The target was a secreted protein from the fungal order Sordariales, or possibly one domain of it: MHLPTIVSIFALAATTAADSMASYRECAAWNVACKSHRAVWFGPDGGHLVSADTGCREGAPGIREMCVDWSMWPPRGHFYYHGQGKRCFVHKHRLELGYNWSETSGDTQLDNWDEVNCTW

The starting design was an 83-residue minibinder: QKKRKFTLPVDPDDREDIGIAIAFVTHLLSATEVDKEIVKNILRILKKKEPHTFIKKDEDGNKKTLYVRLNEDGEIVVDMIEQ

Folding the sequences together gives this model.
């Protein structure tokens, strides 16, 4: 009789839920006179307000640095939690609310971003 | 079954905060377009302080339920259940 090696207690990535971001920007009309990109970062501790402008910042709690680059196609970014290596996220799609969703006219852009394996 | 809670401070009278709230809920629902019902109900939550439950099922039968309301501290609170 032989027994295979006991299956190691490998720490599965039990919280394999990737991080994500939802960003929001208002423009006066058709990508004209646009305000900054504001966003909510969705991490393990919940949602946190961050800037999603091109550039880098400390972002959400626990994040040492989070960088967004709207100049790439698709737009993309990367981030680091303290003590962790590089992680990446990418723009997935834009949702538009249209000009008249409220009493004030404007072009409203909602963008969804998902964590992906880094290729940059 | 997975349960998560999210909170977001919001000024119900600030257009950008309303937009962020819509983005917040839309993202949590994994919606691929903004439904007028999502916008209508977010406005009711913020303006009339009426809680609302959003339910979305995907193609595989997975169900996502968001119970959304405005608490006494002016925060949108979302209880999310994934089944």
């Amino acid at each position: 009789m032989h027994l295979p090696t006991i299956v190691s207690i490998f720490a599965l990535a039990a919280t394999t839920a990737a991080d994500s971001m939802a960003s929001y920007r208002e423009c006066a009309a058709w990508n004209v006179a646009c305000k900054s990109h504001r966003a909510v970062w969705f991490g393990p501790d919940g949602g946190h307000l961050v800037s999603a402008d091109t550039g880098c910042r400390e972002g959400a709690p626990g994040i040492r640095e989070m960088c967004v680059d709207w100049s790439m196609w698709p737009p993309r970014g990367h981030f680091y939690y303290h003590g962790q290596g590089k992680r990446c996220f990418v723009h997935k799609h834009r949702l538009e609310l249209g000009y008249n969703w409220s009493e004030t006219s404007g072009d409203t852009q909602l963008d969804n971003w998902d964590e992906v394996n880094c290729t940059w | 079954q997975k349960k998560r809670k999210f909170t977001l401070p919001v000024d119900p009278d600030d257009r950008e905060d309303i937009g962020i709230a819509i983005a917040f809920v839309t993202h949590l629902l994994s919606a691929t377009e903004v439904d007028k019902e999502i916008v209508k109900n977010i406005l009711r939550i913020l303006k009339k302080k009426e809680p609302h439950t959003f339910i979305k099922k995907d193609e595989d039968g997975n169900k996502k339920t968001l119970y959304v309301r405005l608490n006494e501290d002016g925060e949108i609170v979302v209880d999310m259940i994934e089944q």

Every structure and binding effect here was computed, and none was measured.

The site lay across the target's strands and neighbouring loops. The binder's first strand and first helix covered a hydrophobic patch around target Val40 and Phe42. That helix also brought acidic side chains to target Lys35 and Arg38 and touched Trp101, in a target loop whose Leu95 and Leu97 met a loop of the binder.

## Design 1: Arg15

With asparagine in place of Arg15, the binder's predicted engagement with the target was preserved. In the first helix, arginine had formed a salt bridge with target Glu26 and hydrogen bonds to Ser102 and the Thr104 backbone. The shorter, neutral asparagine lost Glu26 and Ser102, but still touched target Trp101 and bonded to Thr104. New contacts elsewhere may have compensated. The starting sequence remained the working design.

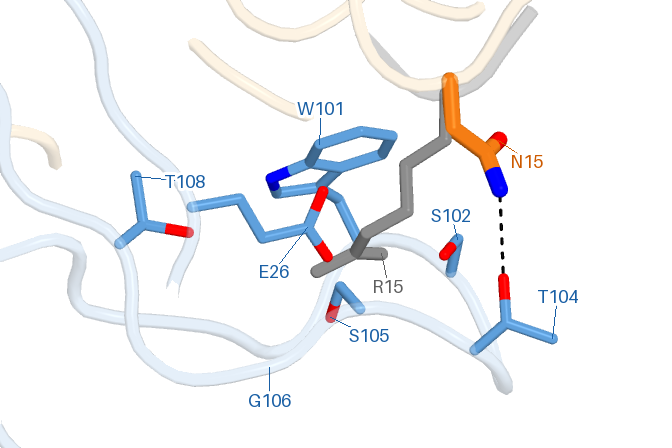
Asparagine (new, orange) in place of binder Arg15 (old, gray), with target residues in blue, including Glu26, Trp101, Ser102 and Thr104. Only one of the repeated predictions is pictured each time, with dashes for its possible hydrogen bonds; the text goes by what most predictions agree on, which may be fewer bonds.

## Design 2: Asp17

Alanine in place of Asp17 was a predicted loss for binding. This helix aspartate had paired with target Arg38, whereas alanine found no lasting partner, and binder Ala23 also lost touch with target Leu110. The missing charge pair was the likely cost.

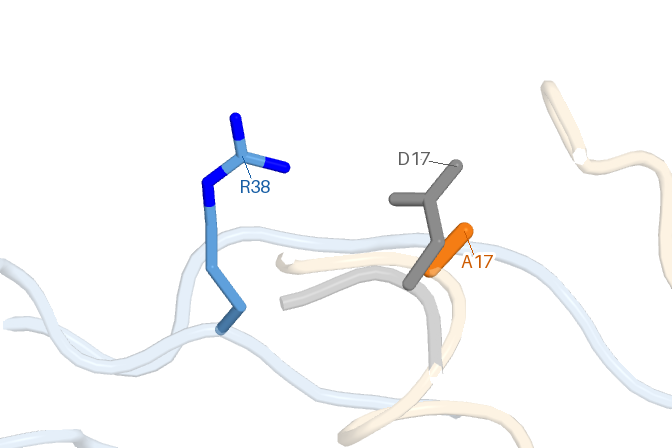
Alanine in place of binder Asp17, with target Arg38.

## Design 3: Leu28

With lysine in place of Leu28, the modelled interface became far weaker. Leucine had rested against target Phe42 from the first helix. The mutant could not be placed reliably on the target, so its contacts were unknown, but burying a charge against an aromatic patch was plausibly expensive.

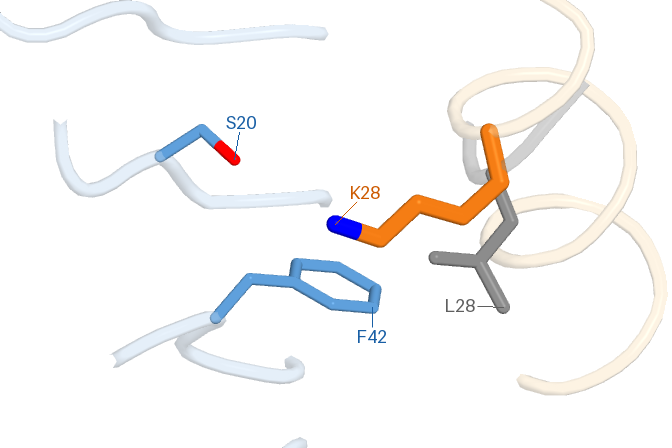
Lysine in place of binder Leu28, overlaid on the earlier design's pose, with target Ser20 and Phe42.

## Design 4: Glu16

When the binder took on alanine in place of Glu16, its computed engagement was impaired. The helix glutamate had lain against target Tyr24 and bridged to Lys35 and Arg38, despite the nearby negative charge of Glu26. Alanine merely touched Arg38, suggesting that the attraction had outweighed the repulsion.

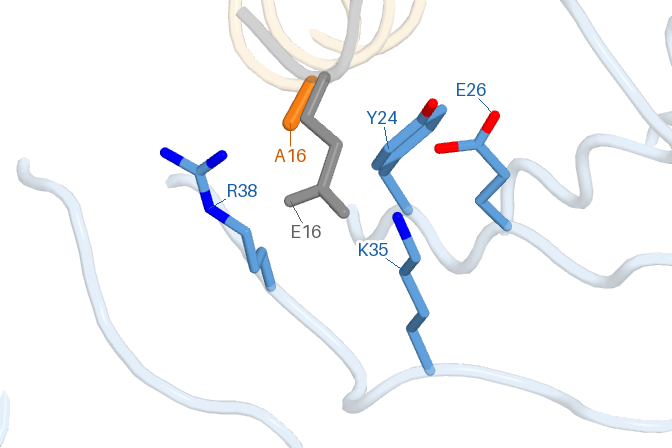
Alanine in place of binder Glu16, with target Tyr24, Glu26, Lys35 and Arg38.

## Design 5: Arg4

Phenylalanine in place of Arg4 was a loss for predicted binding. From the first strand, arginine had hydrogen-bonded to the backbone of target Gly43. A phenyl ring cannot donate such a bond, and this one settled on nothing else, which probably explained the decline.

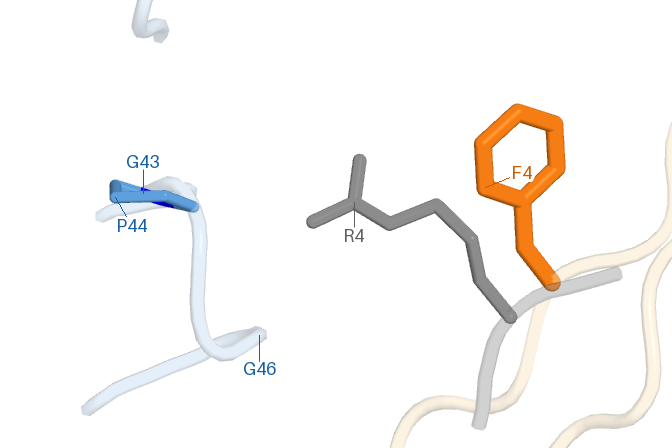
Phenylalanine in place of binder Arg4, with target Gly43, Pro44 and Gly46.

## Design 6: Ile20

With tyrosine in place of Ile20, the interface was predicted to weaken. The helix isoleucine had fitted against target Tyr24 and Arg38. Tyrosine left Tyr24, hydrogen-bonded to Arg38 and reached target Ala39 and Leu49. Elsewhere, binder Val34 gained backbone bonds to the target loop, while binder Arg4 lost its bond to target Gly43. This mixture of gains and losses offered no clear explanation.

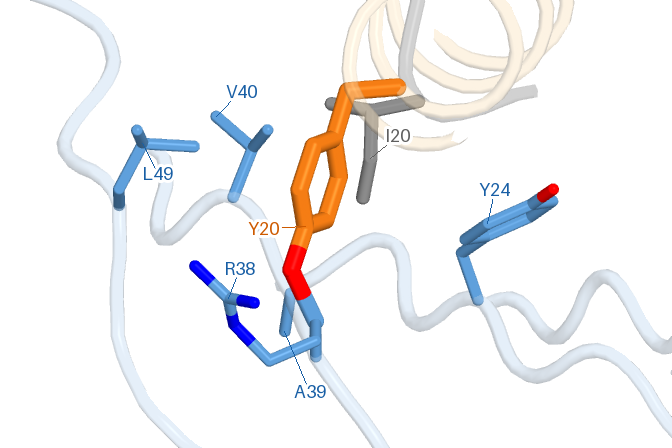
Tyrosine in place of binder Ile20, with target Tyr24, Arg38, Ala39 and Leu49.

## Design 7: His27

Once the binder carried tyrosine in place of His27, its expected engagement suffered. This helix histidine had nestled against target Ala22 and Phe42 while hydrogen-bonding to Ser20 and Asn112. Tyrosine kept the packing and the Ser20 bond but lost the bond to Asn112. Histidine's compact ring, with its two nitrogens, seemed better suited to linking these polar partners.

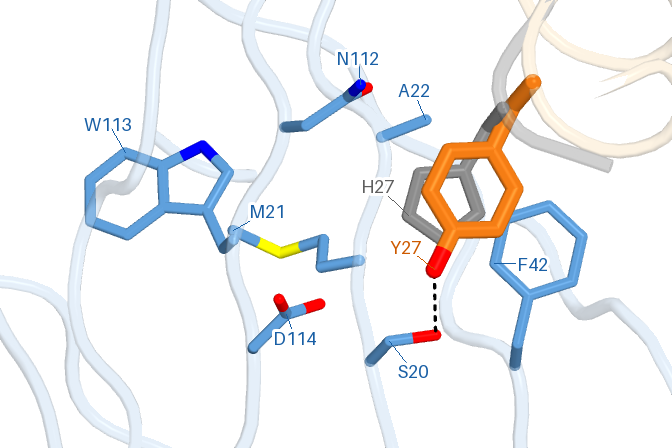
Tyrosine in place of binder His27, with target Ser20, Ala22, Phe42 and Asn112.

## Design 8: Phe6

Leucine in place of Phe6 was a computed setback for binding. On the first strand, phenylalanine had covered target Phe42 and Gly46, but leucine reached only Gly46. Being hydrophobic was apparently insufficient without the ring's reach or flat face.

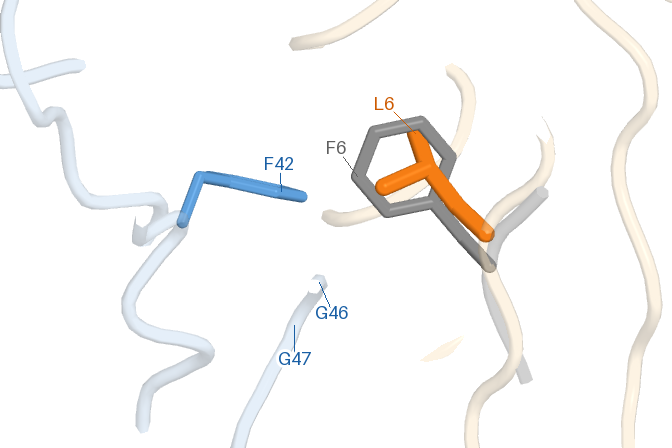
Leucine in place of binder Phe6, with target Phe42, Gly46 and Gly47.

## Design 9: Asp17

With tyrosine in place of Asp17, the modelled interface grew weaker. The salt bridge to target Arg38 vanished, tyrosine made no persistent contact, and binder Arg15 lost its bond to target Ser102. Small and large neutral replacements had now both fallen short, pointing to the charge as what mattered.

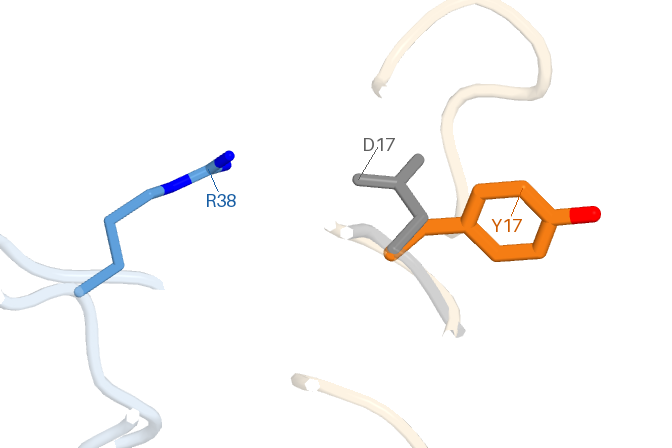
Tyrosine in place of binder Asp17, with target Arg38.

## Design 10: Glu16

Giving the binder arginine in place of Glu16 impaired its predicted engagement. The salt bridges to target Lys35 and Arg38 disappeared, along with the Tyr24 contact. The new side chain lay against Arg38, positive beside positive, so attraction had presumably turned to repulsion.

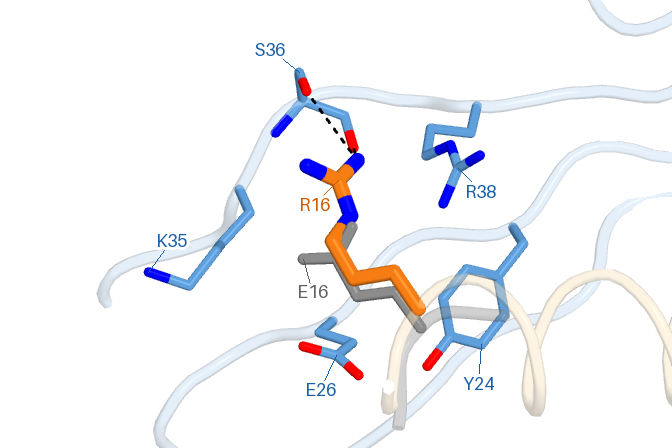
Arginine in place of binder Glu16, with target Tyr24, Glu26, Lys35 and Arg38.

## Design 11: Val34

Serine in place of Val34 was predicted to be binding-neutral. The loop valine had touched target Leu95 and Leu97. The small, polar serine kept only Leu97, while binder Ile20 picked up target Ala39. A hydrophobic side chain seemed dispensable here, but the mutation was not kept, and the working design was still the starting sequence.

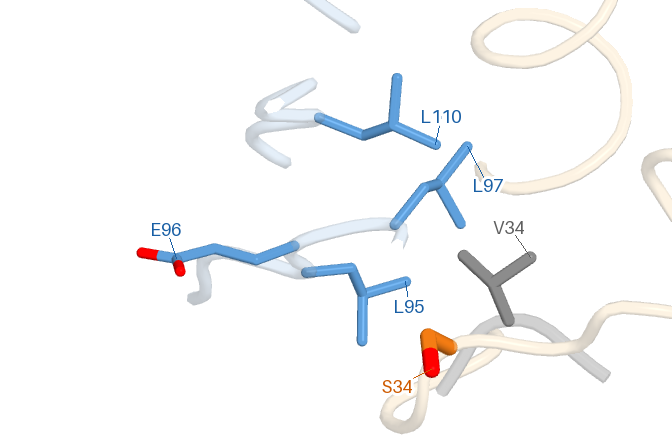
Serine in place of binder Val34, with target Leu95, Glu96, Leu97 and Leu110.

## Design 12: Phe24

With alanine in place of Phe24, the computed interface became stronger. From the first helix, phenylalanine had pressed against target Val40 and Phe42, and alanine retained only Phe42. Binder Ile20 and His27 gained contacts with target Ala39 and Met21 respectively, while binder Leu8 and Ala23 lost theirs with target Leu49 and Leu110. The contacts alone did not explain the gain, though removing a bulky ring may have let the helix settle more comfortably. This became the working design.

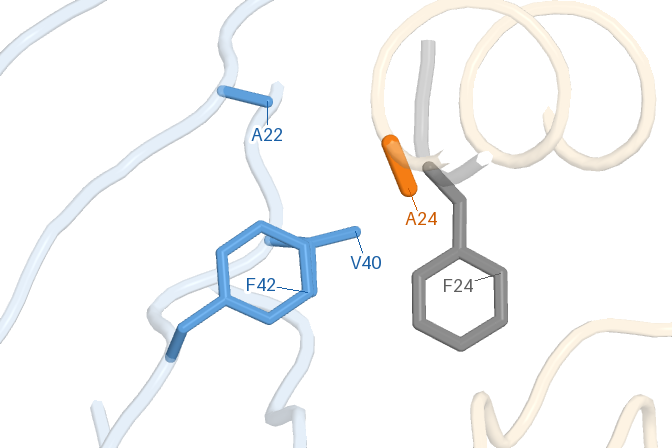
Alanine in place of binder Phe24, with target Ala22, Val40 and Phe42.

## Design 13: Glu16 and Ile18

When the binder took on lysine in place of Glu16 and leucine in place of Ile18, its modelled engagement was impaired. Lysine gave up the salt bridges and set a positive charge beside target Arg38. Further along the helix, leucine lost isoleucine's contact with target Trp101 and only grazed Ser102. The charge reversal echoed the earlier arginine result, but the effects of these two mutations could not be separated.

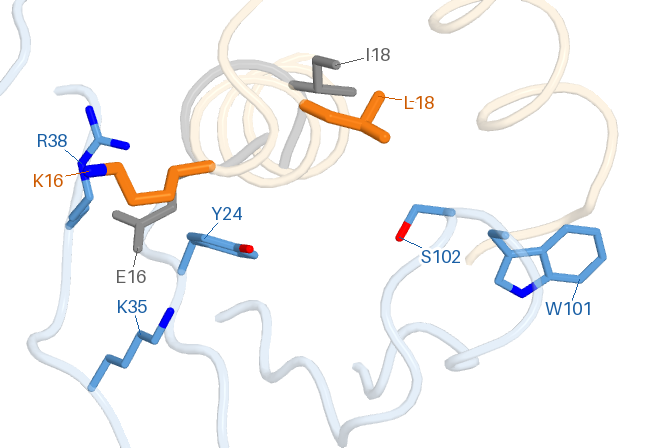
Lysine in place of binder Glu16 and leucine in place of Ile18, with target Lys35, Arg38, Trp101 and Ser102.

## Design 14: Ala24

Isoleucine in place of Ala24 was a predicted loss for binding. It kept target Phe42 and restored the contact with Val40, and binder Leu8 regained target Leu49, but binder His27 no longer sat snugly against target Ser20. Both larger residues tried here had reached Val40 yet fared worse than alanine, suggesting that bulk interfered with the seating of the helix. Alanine stayed.

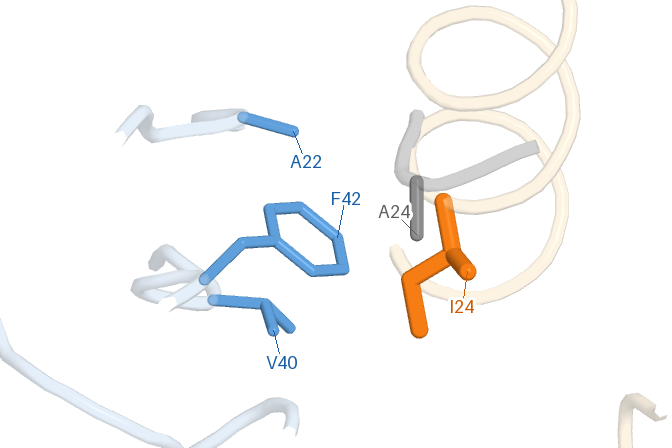
Isoleucine in place of binder Ala24, with target Ala22, Val40 and Phe42.

## Design 15: Glu33

With lysine in place of Glu33, the interface was predicted to strengthen. The loop glutamate had only brushed target Leu95. Lysine lay along target Glu96 and Gly98 and formed a salt bridge with Glu96, a likely source of the gain.

Other contacts shifted too. Binder Ala23 regained target Leu110, binder Thr26 moved from Leu110 to Leu95, and binder Thr32 met target His93, while binder Arg15 and Ile18 let go of target Trp101. Lys33 joined Ala24 in the working design.

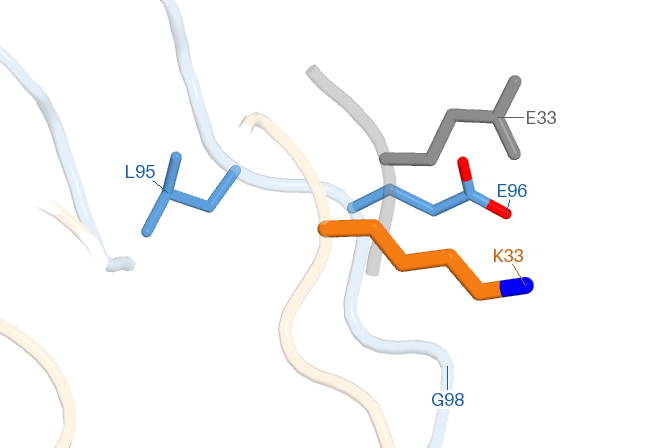
Lysine in place of binder Glu33, with target Leu95, Glu96 and Gly98.

## Design 16: Arg15 and Ala31

Once the binder carried glutamine in place of Arg15 and leucine in place of Ala31, its expected engagement was enhanced. By now, arginine held only a hydrogen bond to target Ser102. Glutamine leaned on Ser102 and hydrogen-bonded to target Glu26. In the binder's loop, alanine had scarcely reached target Leu95 and Asn112, whereas leucine made a backbone hydrogen bond to Asn112, perhaps by shifting the loop. Meanwhile, binder Ile20 lost target Tyr24, and binder Glu16 came near the like charge of target Glu26. Neither mutation was tried alone, so the credit belonged to the pair, and both entered the working design.

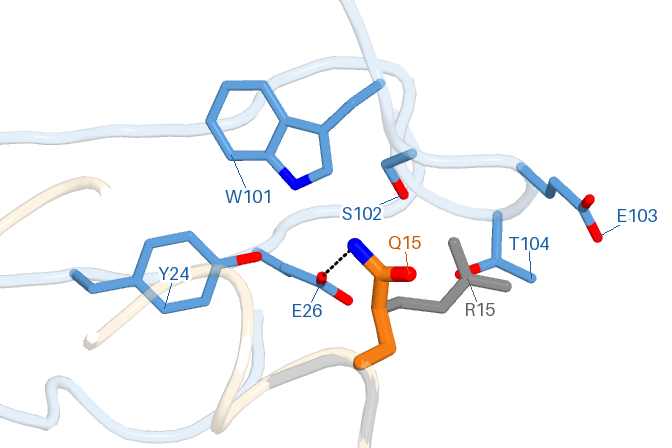
Glutamine in place of binder Arg15, with target Glu26, Trp101, Ser102 and Thr104.

## Design 17: Val39

Glutamine in place of Val39 was a loss for computed binding. From the second helix, valine had touched the rings of target Tyr99 and Trp101, and glutamine kept only Trp101. Binder Lys33 also lost its salt bridge, binder Val34 its backbone bond to Tyr99, and binder Gln15 its contact with target Ser102. The compact, nonpolar valine may have steadied the fit along this whole loop, and it was retained.

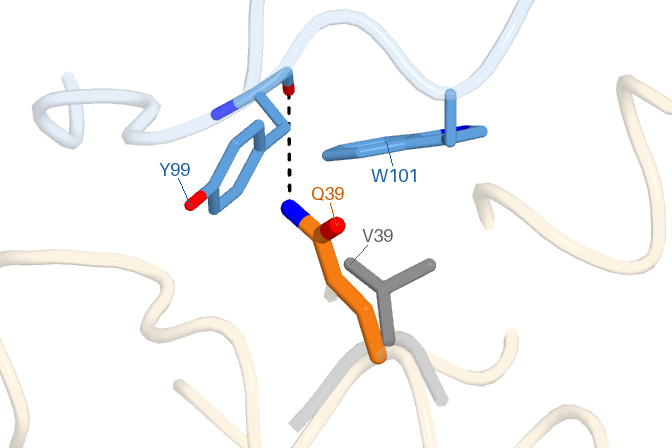
Glutamine in place of binder Val39, with target Tyr99 and Trp101.

## The resulting binder

The best overall was design 16: QKKRKFTLPVDPDDQEDIGIAIAAVTHLLSLTKVDKEIVKNILRILKKKEPHTFIKKDEDGNKKTLYVRLNEDGEIVVDMIEQ

It carried glutamine in place of Arg15, alanine in place of Phe24, leucine in place of Ala31 and lysine in place of Glu33. Its predicted binding was far better than that of the starting design, and its interface was modelled with confidence.

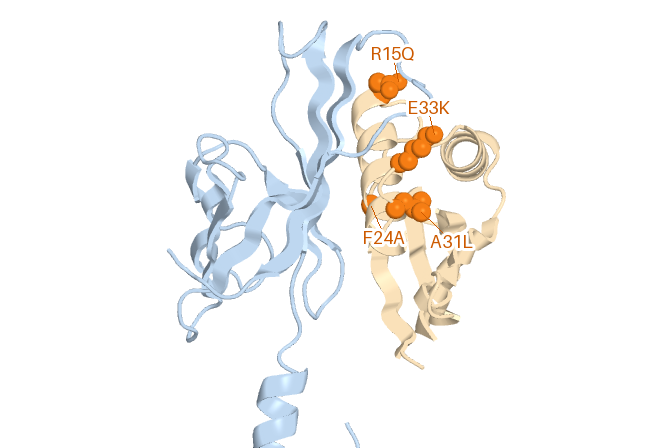
The final complex, with the target pale blue, the binder pale orange and the side chains that differ from the start as orange spheres.

So what did this target want? Around its Phe42, the predictions favored a binder with an aromatic ring at position 6, a nonpolar leucine at 28 and a small residue at 24, alongside histidine at 27 to bond with target Ser20 and Asn112. Near target Lys35 and Arg38, they favored acids at binder positions 16 and 17, and isoleucine over tyrosine at 20. Arginine at binder position 4 supplied a hydrogen bond to the target's backbone.

Along the target's loop, they favored lysine at binder position 33 opposite Glu96, and valine at 39 against Tyr99 and Trp101. Binder position 34 ended up bonding to that loop through its backbone and had tolerated serine earlier. Glutamine at 15 and leucine at 31 were favored as a pair.

The changes to avoid, on these predictions, were a charge at binder position 28 above all, then removing or reversing the acidic charges, adding bulk at 24, and putting a longer, polar side chain at 39.